User: Which surface of this Deinococcus dsRNA-specific ribonuclease does the 94-residue minibinder cover?
Target: MNANAKGDLIARLLTLGLGTPTFEAVAEGPPHDRHFQVTVLTGGHPLGQGEGRSKRDAERQAAEAALERLDTPGMLPTAPAGRWPIYAAVLEGALEVALDLAPEEATLDDVRRDAARLYRELLADLGHGPEGGEA
Starting binder: SSSLERLFRRVDRIFRREFEEGEDESPEELKDELREALREEVGDQLSSSVISSMVDGMVNFFRELAGAGMGEEELRVFLKFLRRYIRRVVRQYQ

Structure prediction before any mutation:
Amino acid sequence: MNANAKGDLIARLLTLGLGTPTFEAVAEGPPHDRHFQVTVLTGGHPLGQGEGRSKRDAERQAAEAALERLDTPGMLPTAPAGRWPIYAAVLEGALEVALDLAPEEATLDDVRRDAARLYRELLADLGHGPEGGEA
Amino acid sequence: SSSLERLFRRVDRIFRREFEEGEDESPEELKDELREALREEVGDQLSSSVISSMVDGMVNFFRELAGAGMGEEELRVFLKFLRRYIRRVVRQYQ
Repeated sequence: MNANAKGDLIARLLTLGLGTPTFEAVAEGPPHDRHFQVTVLTGGHPLGQGEGRSKRDAERQAAEAALERLDTPGMLPTAPAGRWPIYAAVLEGALEVALDLAPEEATLDDVRRDAARLYRELLADLGHGPEGGEA
Repeated sequence: SSSLERLFRRVDRIFRREFEEGEDESPEELKDELREALREEVGDQLSSSVISSMVDGMVNFFRELAGAGMGEEELRVFLKFLRRYIRRVVRQYQ
């Protein structure tokens, strides 16, 4: 069962100190018959590819391929730099706090920027970040 | 209140479609669709400039999340955030 391959990949890369995956998608075909090709990367290094009728399915397939690659000895890329993992619960908390503290005139972009800062700070305090976790 | 609930359903449907279909629509087409939804449902409460600023922010944020590998959980979080933000802005202009 691969119901949350993206989440599993994020957690595995974090455990390995390899950073946060980035999914790059290309859509092809006519509007009602689209298909997607997705490459997942970490630190700019490709880890896996997938395709599907939806972006979500293609991303899931790419994540599954990346997980299989990470399970193969000697195939790991060098540790990536500069990316933070996405965790839905932490993102939700950061957005809620940023909105609650936002001044009356804050734009959506202002709130987003503050939430991103809180998100990064929370992950860093927990030992996660672009240079890998702490032991 | 019922216009806000209709707006939230329209915004939800638009972003769920974009989540499933990917990048084949330009950011401008997406912005136009969202701008029209906001104008129709809350245009008597918000100025055109406020609506445009919100739409720009919504689309920028969505595309940033999509580029970082947004899944269904993050989409749910994003849509929840948009509803709270929109409701807050509308209340400020009451």

Advisor: It covers a helical patch lined by the target's Ala88, Leu91, Leu95, Leu99, Leu108 and Val111, the neighbouring Ile86, and a loop from Ala102 to Thr107. Target residues Glu92, Glu96, Asp100 and Arg112 add charges. The binder meets this surface with helices 3 and 4. All structures and effects on binding here come from computation, not experiment.

User: Taking the starting design as the incumbent, does G22L/F61L/A66W/R84H make it a better binder?

Advisor: No, it is predicted to be about the same, so the incumbent stays. On binder helix 3, Leu61 keeps the target's Leu95 and Arg112 but loses Leu108. On helix 4, His84 gives up the arginine's salt bridge to target Asp100. Binder positions 22 and 66 make no lasting contact. The pose shifts, and new contacts, including binder Met58 against target Leu108, may compensate.

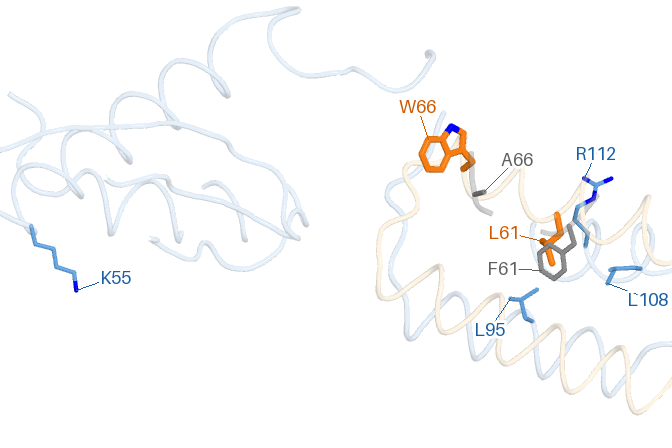
F61L and A66W near target Lys55, Leu95, Leu108 and Arg112, with old side chains gray, new ones orange and target residues blue. These views use one predicted model apiece and draw its polar contacts as dashes; the text goes by what most predictions agree on, which may be fewer bonds.

User: Is binding enhanced by E73R?

Advisor: No, predicted binding is diminished. Either side chain at this helix 4 position only grazes target Ala88. Elsewhere, binder Tyr85 loses its hydrogen bond to the backbone of target Ala106, but the local contacts offer no clear explanation.

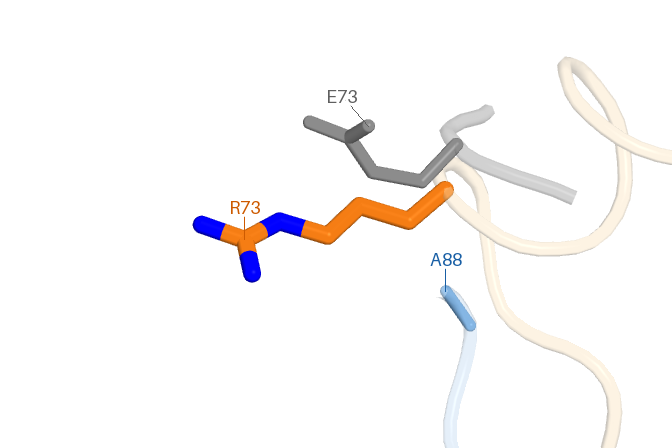
E73R beside target Ala88.

User: Is A68P/R88K likely to make the binder stickier?

Advisor: No, likely less sticky. Pro68 loses the alanine's contact with target Ile86, and proline tends to disturb helices. The binder's Arg88 hydrogen-bonds to the backbone of target Leu99, Ala102 and Pro103, whereas lysine, lacking the broad guanidinium group, holds only Leu99. Either loss could be responsible.

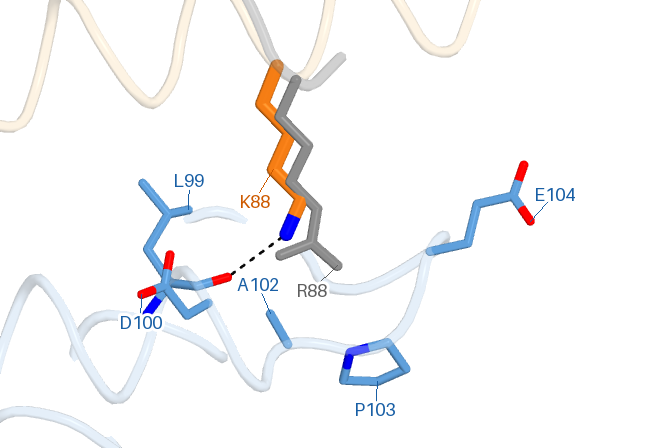
R88K with target Leu99, Asp100, Ala102, Pro103 and Glu104.

User: Does E23G improve the binder?

Advisor: No, it is no different in the prediction and is not kept. This binder loop position has no steady target contact as either residue, and the loss of packing between binder Gln92 and target Glu104 appears to cost little.

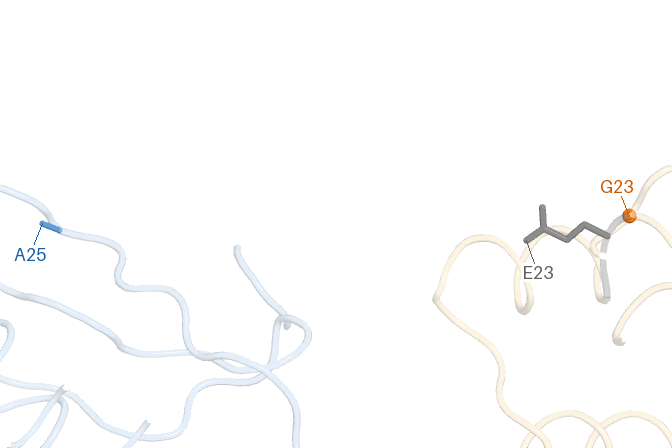
E23G with target Ala25.

User: Does the E20R/E64D/A68F/L82M mutant show enhanced binding?

Advisor: No, modelled binding is weaker. Locally, little looks harmful: binder Asp64 keeps the salt bridge to target Arg112, Phe68 still meets Ile86 and adds a backbone hydrogen bond to Arg83, and Met82 settles against Leu108. Binder Arg20 has no steady partner. However, the pose moves, separating binder Lys80 from target Glu96 and binder Phe81 from target Val111, which may outweigh the gains.

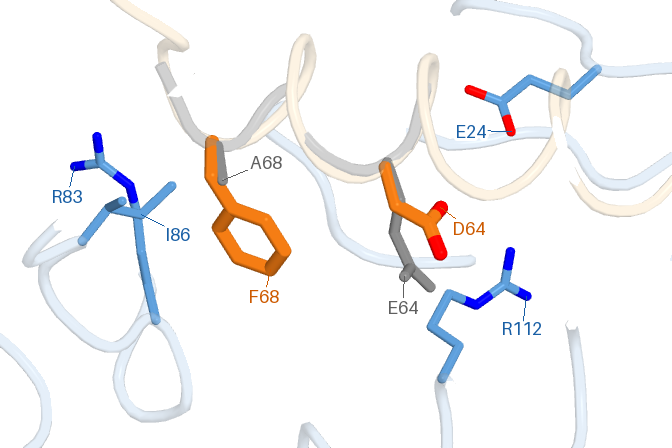
A68F and E64D with target Glu24, Arg83, Ile86 and Arg112, the old binder overlaid on the new pose.

User: Would K80R/F81Y make it stickier?

Advisor: No, likely far less sticky, with no reliable pose. In the incumbent, Lys80 pairs with target Glu92 and Glu96, while Phe81 nestles among target Leu95, Leu99, Leu108 and Val111. A tyrosine hydroxyl could be costly in such oily surroundings, although the arginine may share the blame.

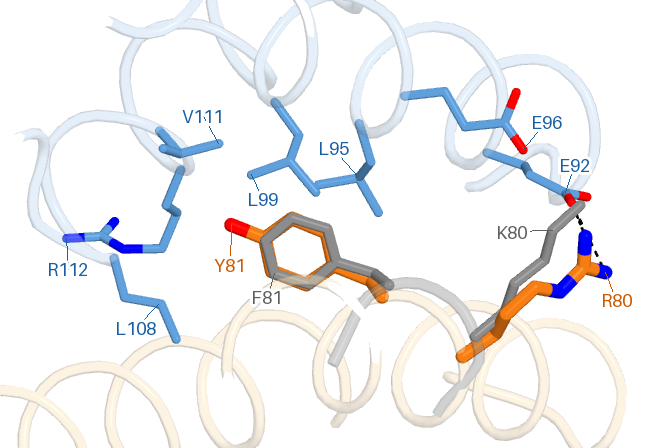
F81Y and K80R with target Glu92, Leu95, Glu96, Leu99, Leu108, Val111 and Arg112.

User: Does E64Y/A66Y make a better binder?

Advisor: No, a worse one by prediction. Binder Tyr64 abandons the salt bridge to target Arg112 and merely brushes Arg120, Tyr66 finds no steady partner, and the pose shifts. Losing Arg112 without a replacement contact is a plausible cause.

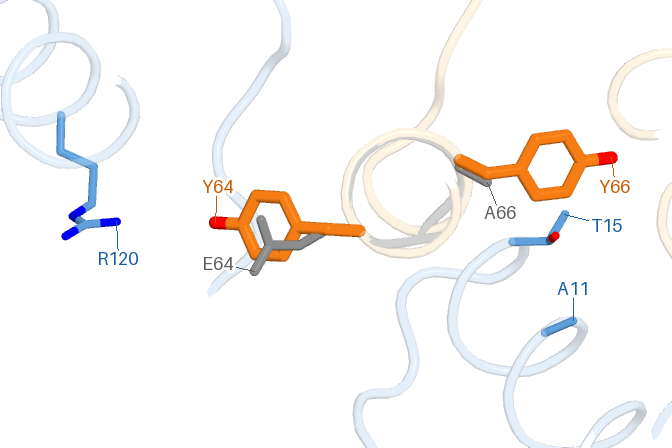
E64Y and A66Y with target Ala11, Thr15 and Arg120, the old binder overlaid on the new pose.

User: Is binding enhanced by F19Y/F61L/E73T/R76E?

Advisor: No, it is computed to be essentially unaltered, so the incumbent stands. Binder Leu61 again lets go of target Leu108, and Glu76 forfeits the arginine's salt bridge to target Glu92. In the shifted pose, binder Thr73 rests on target Ala88 and Tyr19, on helix 1, gains a backbone hydrogen bond to target Lys55. Gains and losses seem to cancel.

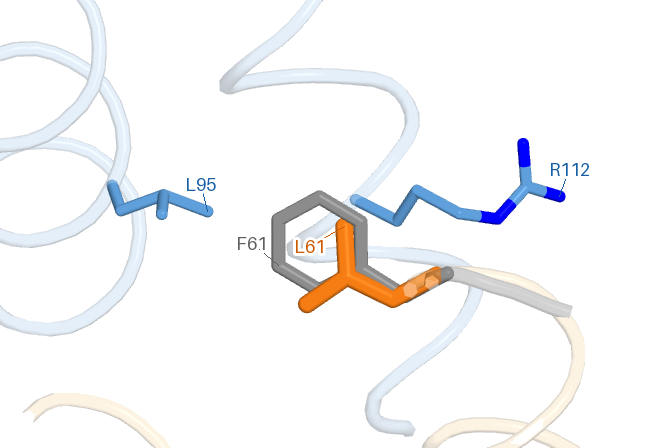
F61L with target Leu95 and Arg112, the old binder overlaid on the new pose.

User: Is V77Q/Q92H likely to add stickiness?

Advisor: No, it is likely far less sticky, and no pose is trustworthy. The incumbent's Val77 fits against target Ala88, Leu91 and Glu92, where a longer, polar glutamine probably sits poorly. Histidine also replaces binder Gln92, which hydrogen-bonds to the target's Glu104 backbone, so the causes cannot be separated.

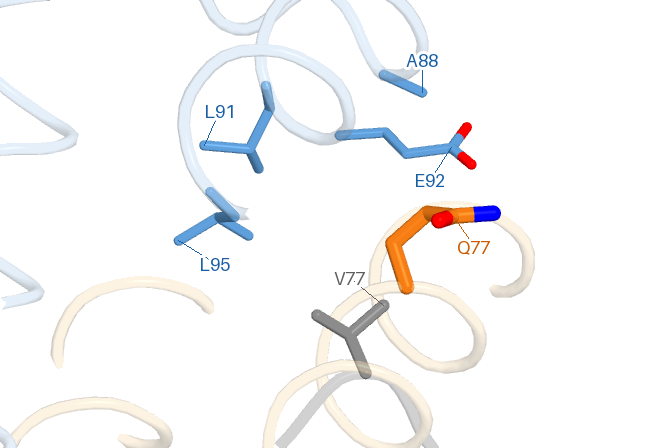
V77Q with target Ala88, Leu91, Glu92 and Leu95.

User: Does E74S/Q92R make it a better binder?

Advisor: Yes, it is predicted to, and this mutant becomes the incumbent. The pose shifts, and on helix 4, Ser74 only skims target Ile86 and Ala88, which the glutamate lay against. Binder Arg92 keeps the hydrogen bond to the target's Glu104 backbone and extends its packing to Glu105. Removing an acid beside nonpolar residues could help, as could adding a base near an acidic loop.

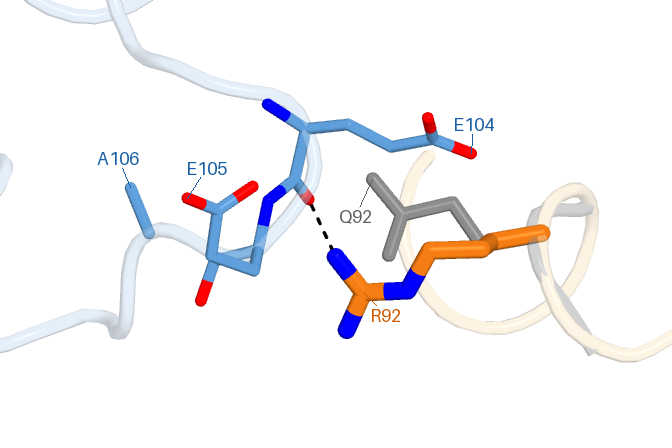
Q92R with target Glu104, Glu105 and Ala106, the old binder overlaid on the new pose.

User: Is binding enhanced by the reversion R92Q?

Advisor: No, it is essentially unaltered in the model, so Arg92 stays. Glutamine holds target Glu104 and loses Glu105 at little apparent cost. Since this mutant differs from the start only by E74S, the serine probably accounts for most of the preceding gain.

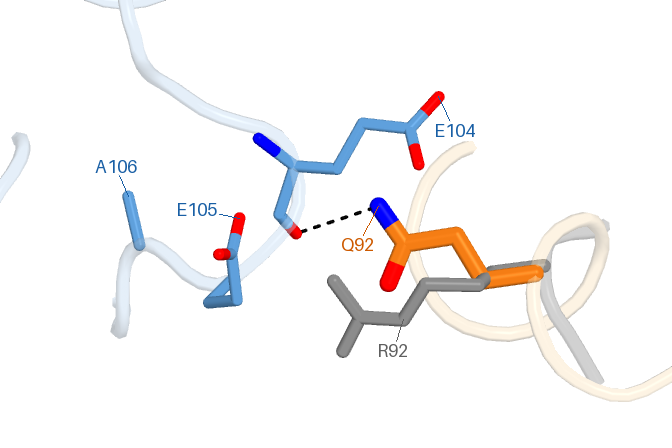
R92Q with target Glu104, Glu105 and Ala106.

User: Is G57D likely to make the binder stickier?

Advisor: Yes, likely stickier, and it is carried forward. On binder helix 3, glycine hardly reaches target Leu108 and Asp109. Aspartate lies against both and hydrogen-bonds to the Asp109 backbone. Those contacts, perhaps aided by replacing a flexible glycine in a helix, apparently outweigh the closeness of like charges.

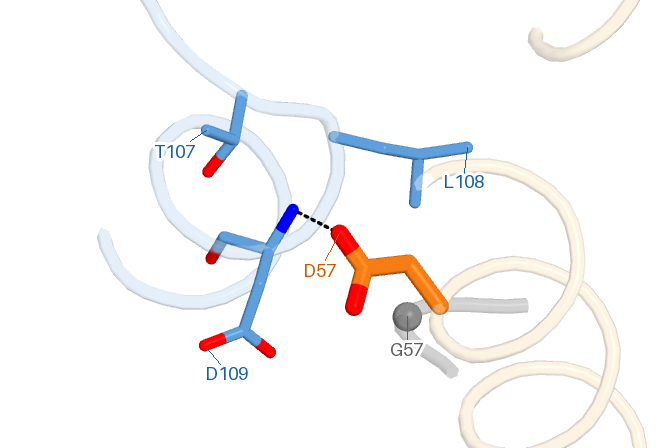
G57D with target Thr107, Leu108 and Asp109.

User: Does E23G/D24P/E64I/Y85F improve on that incumbent?

Advisor: Yes, it is predicted to bind better, and all four mutations are kept. Binder Ile64 trades the salt bridge with target Arg112 for packing against that residue. Phe85 stays on target Thr107 and Leu108 without the tyrosine's hydrogen bonds to the target backbone, so those seem dispensable. Binder Ser74 now rests on target Ile86, while loop residues Gly23 and Pro24 make no steady contact. Nonpolar packing may explain the gain, but no single mutation can be credited.

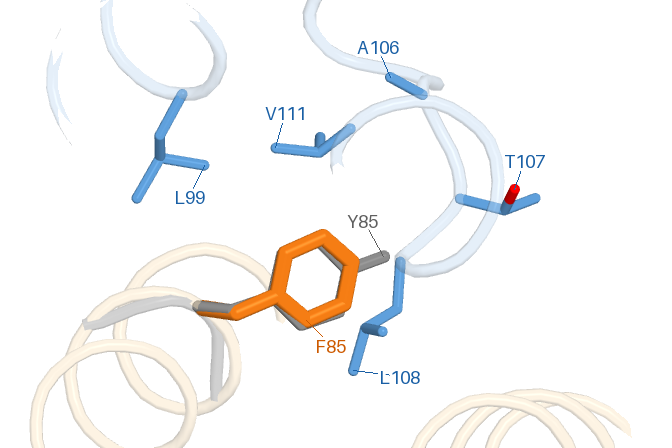
Y85F with target Leu99, Ala106, Thr107, Leu108 and Val111, the old binder overlaid on the new pose.

User: Is binding enhanced by I64V/S74Y/F85M/R92W?

Advisor: No, predicted binding is greatly diminished. The shorter Val64 loses target Arg112, and Met85 leaves Thr107 for Leu99 and Val111 while keeping Leu108. Binder Tyr74 adds target Ala88, and Trp92 stays on Glu104 and Glu105. The pose moves, parting binder Leu65 from target Ile86 and binder Gly67 from target Arg83, so the new side chains may together spoil the fit.

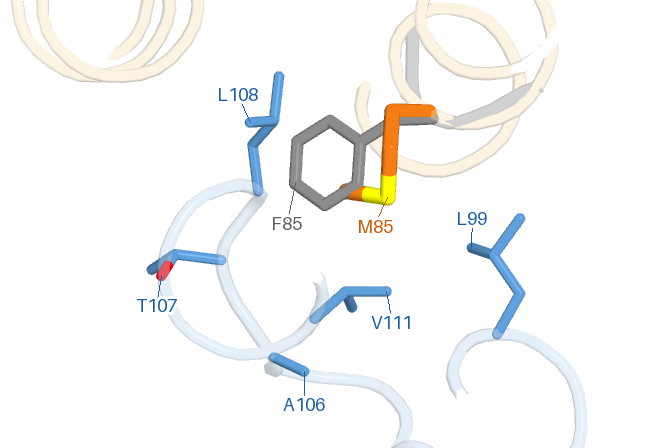
F85M with target Leu99, Ala106, Thr107, Leu108 and Val111, the old binder overlaid on the new pose.

User: Would L65A/E72R/L82F/R88E be stickier?

Advisor: No, likely much less sticky, with no dependable pose. Glutamate cannot donate the hydrogen bonds that binder Arg88 gives the target backbone, and it brings negative charge toward an acidic region. Alanine also trims binder Leu65, which leans on target Ile86. Binder positions 72 and 82 have little or no contact beforehand, but they could contribute too.

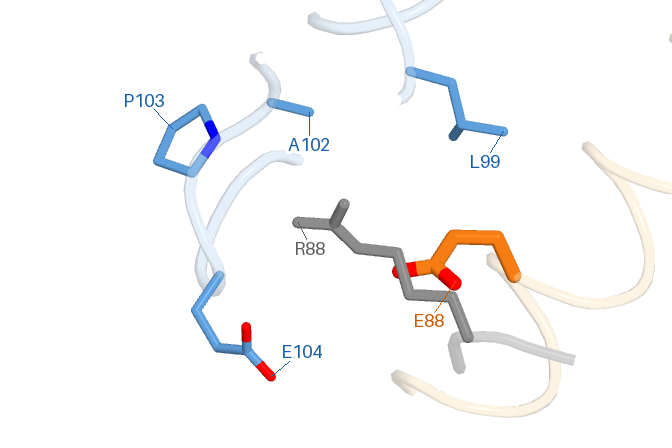
R88E with target Leu99, Ala102, Pro103 and Glu104.

User: Does F61L/M70Q/L82D/R84M make a better binder?

Advisor: No, a far worse one in the prediction, with no credible pose. Earlier mutants tolerate F61L and the loss of binder Arg84's salt bridge to target Asp100. Suspicion therefore falls on L82D, which puts a charge in place of a helix 4 leucine that grazes target Leu108 and may support the binder's core. That remains an inference, since binder Met70, at the edge of target Ile86, also changes.

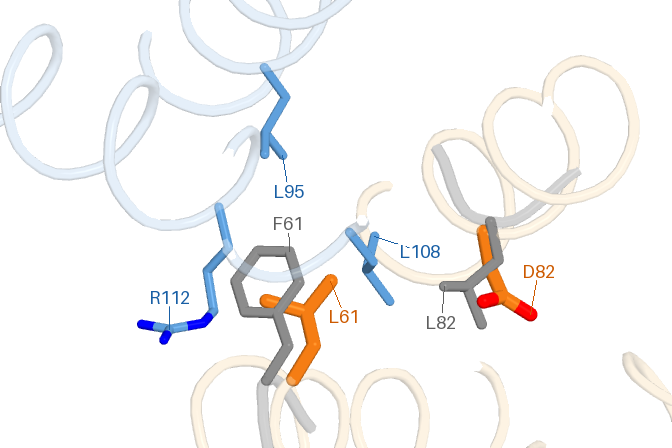
F61L and L82D with target Leu95, Leu108 and Arg112.

User: Which design is best overall, and what does this target want?

Advisor: The best carries E23G/D24P/G57D/E64I/E74S/Y85F/Q92R. It is predicted to bind far better than the start, with a confidently modelled interface.
Final binder: SSSLERLFRRVDRIFRREFEEGGPESPEELKDELREALREEVGDQLSSSVISSMVDDMVNFFRILAGAGMGEESLRVFLKFLRRFIRRVVRRYQ

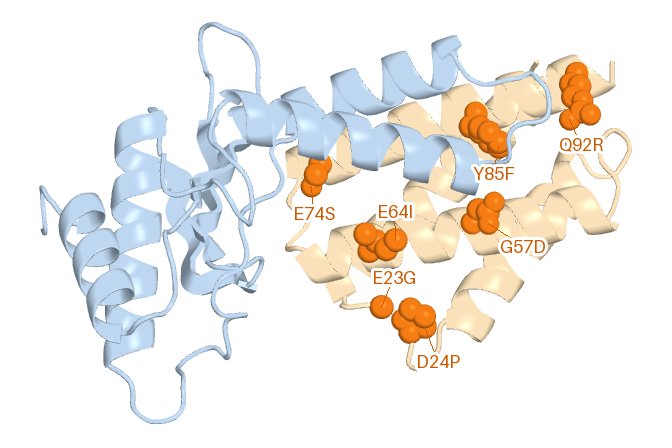
The final complex, with the target pale blue, the binder pale orange and side chains that differ from the start as orange spheres.

The predictions favor a nonpolar centre, with binder Phe61, Val77, Phe81 and Phe85 covering the target's Leu91, Leu95, Leu108 and Val111, and Leu65 and Ala68 meeting Ile86. Around it, they favor binder Arg88 for bonding to the target's loop backbone, with Lys80 and Arg84 facing the target's acids. Aspartate at binder position 57 has the most direct support. Serine suits 74, isoleucine at 64 keeps contact with target Arg112, and either arginine or glutamine serves at 92.

The predictions disfavor arginine at binder position 73. With less certainty, because these mutations come in combinations, they also argue against polar groups at 77 and 81, a charge at 82, proline or a bulky ring at 68, and replacing Arg88.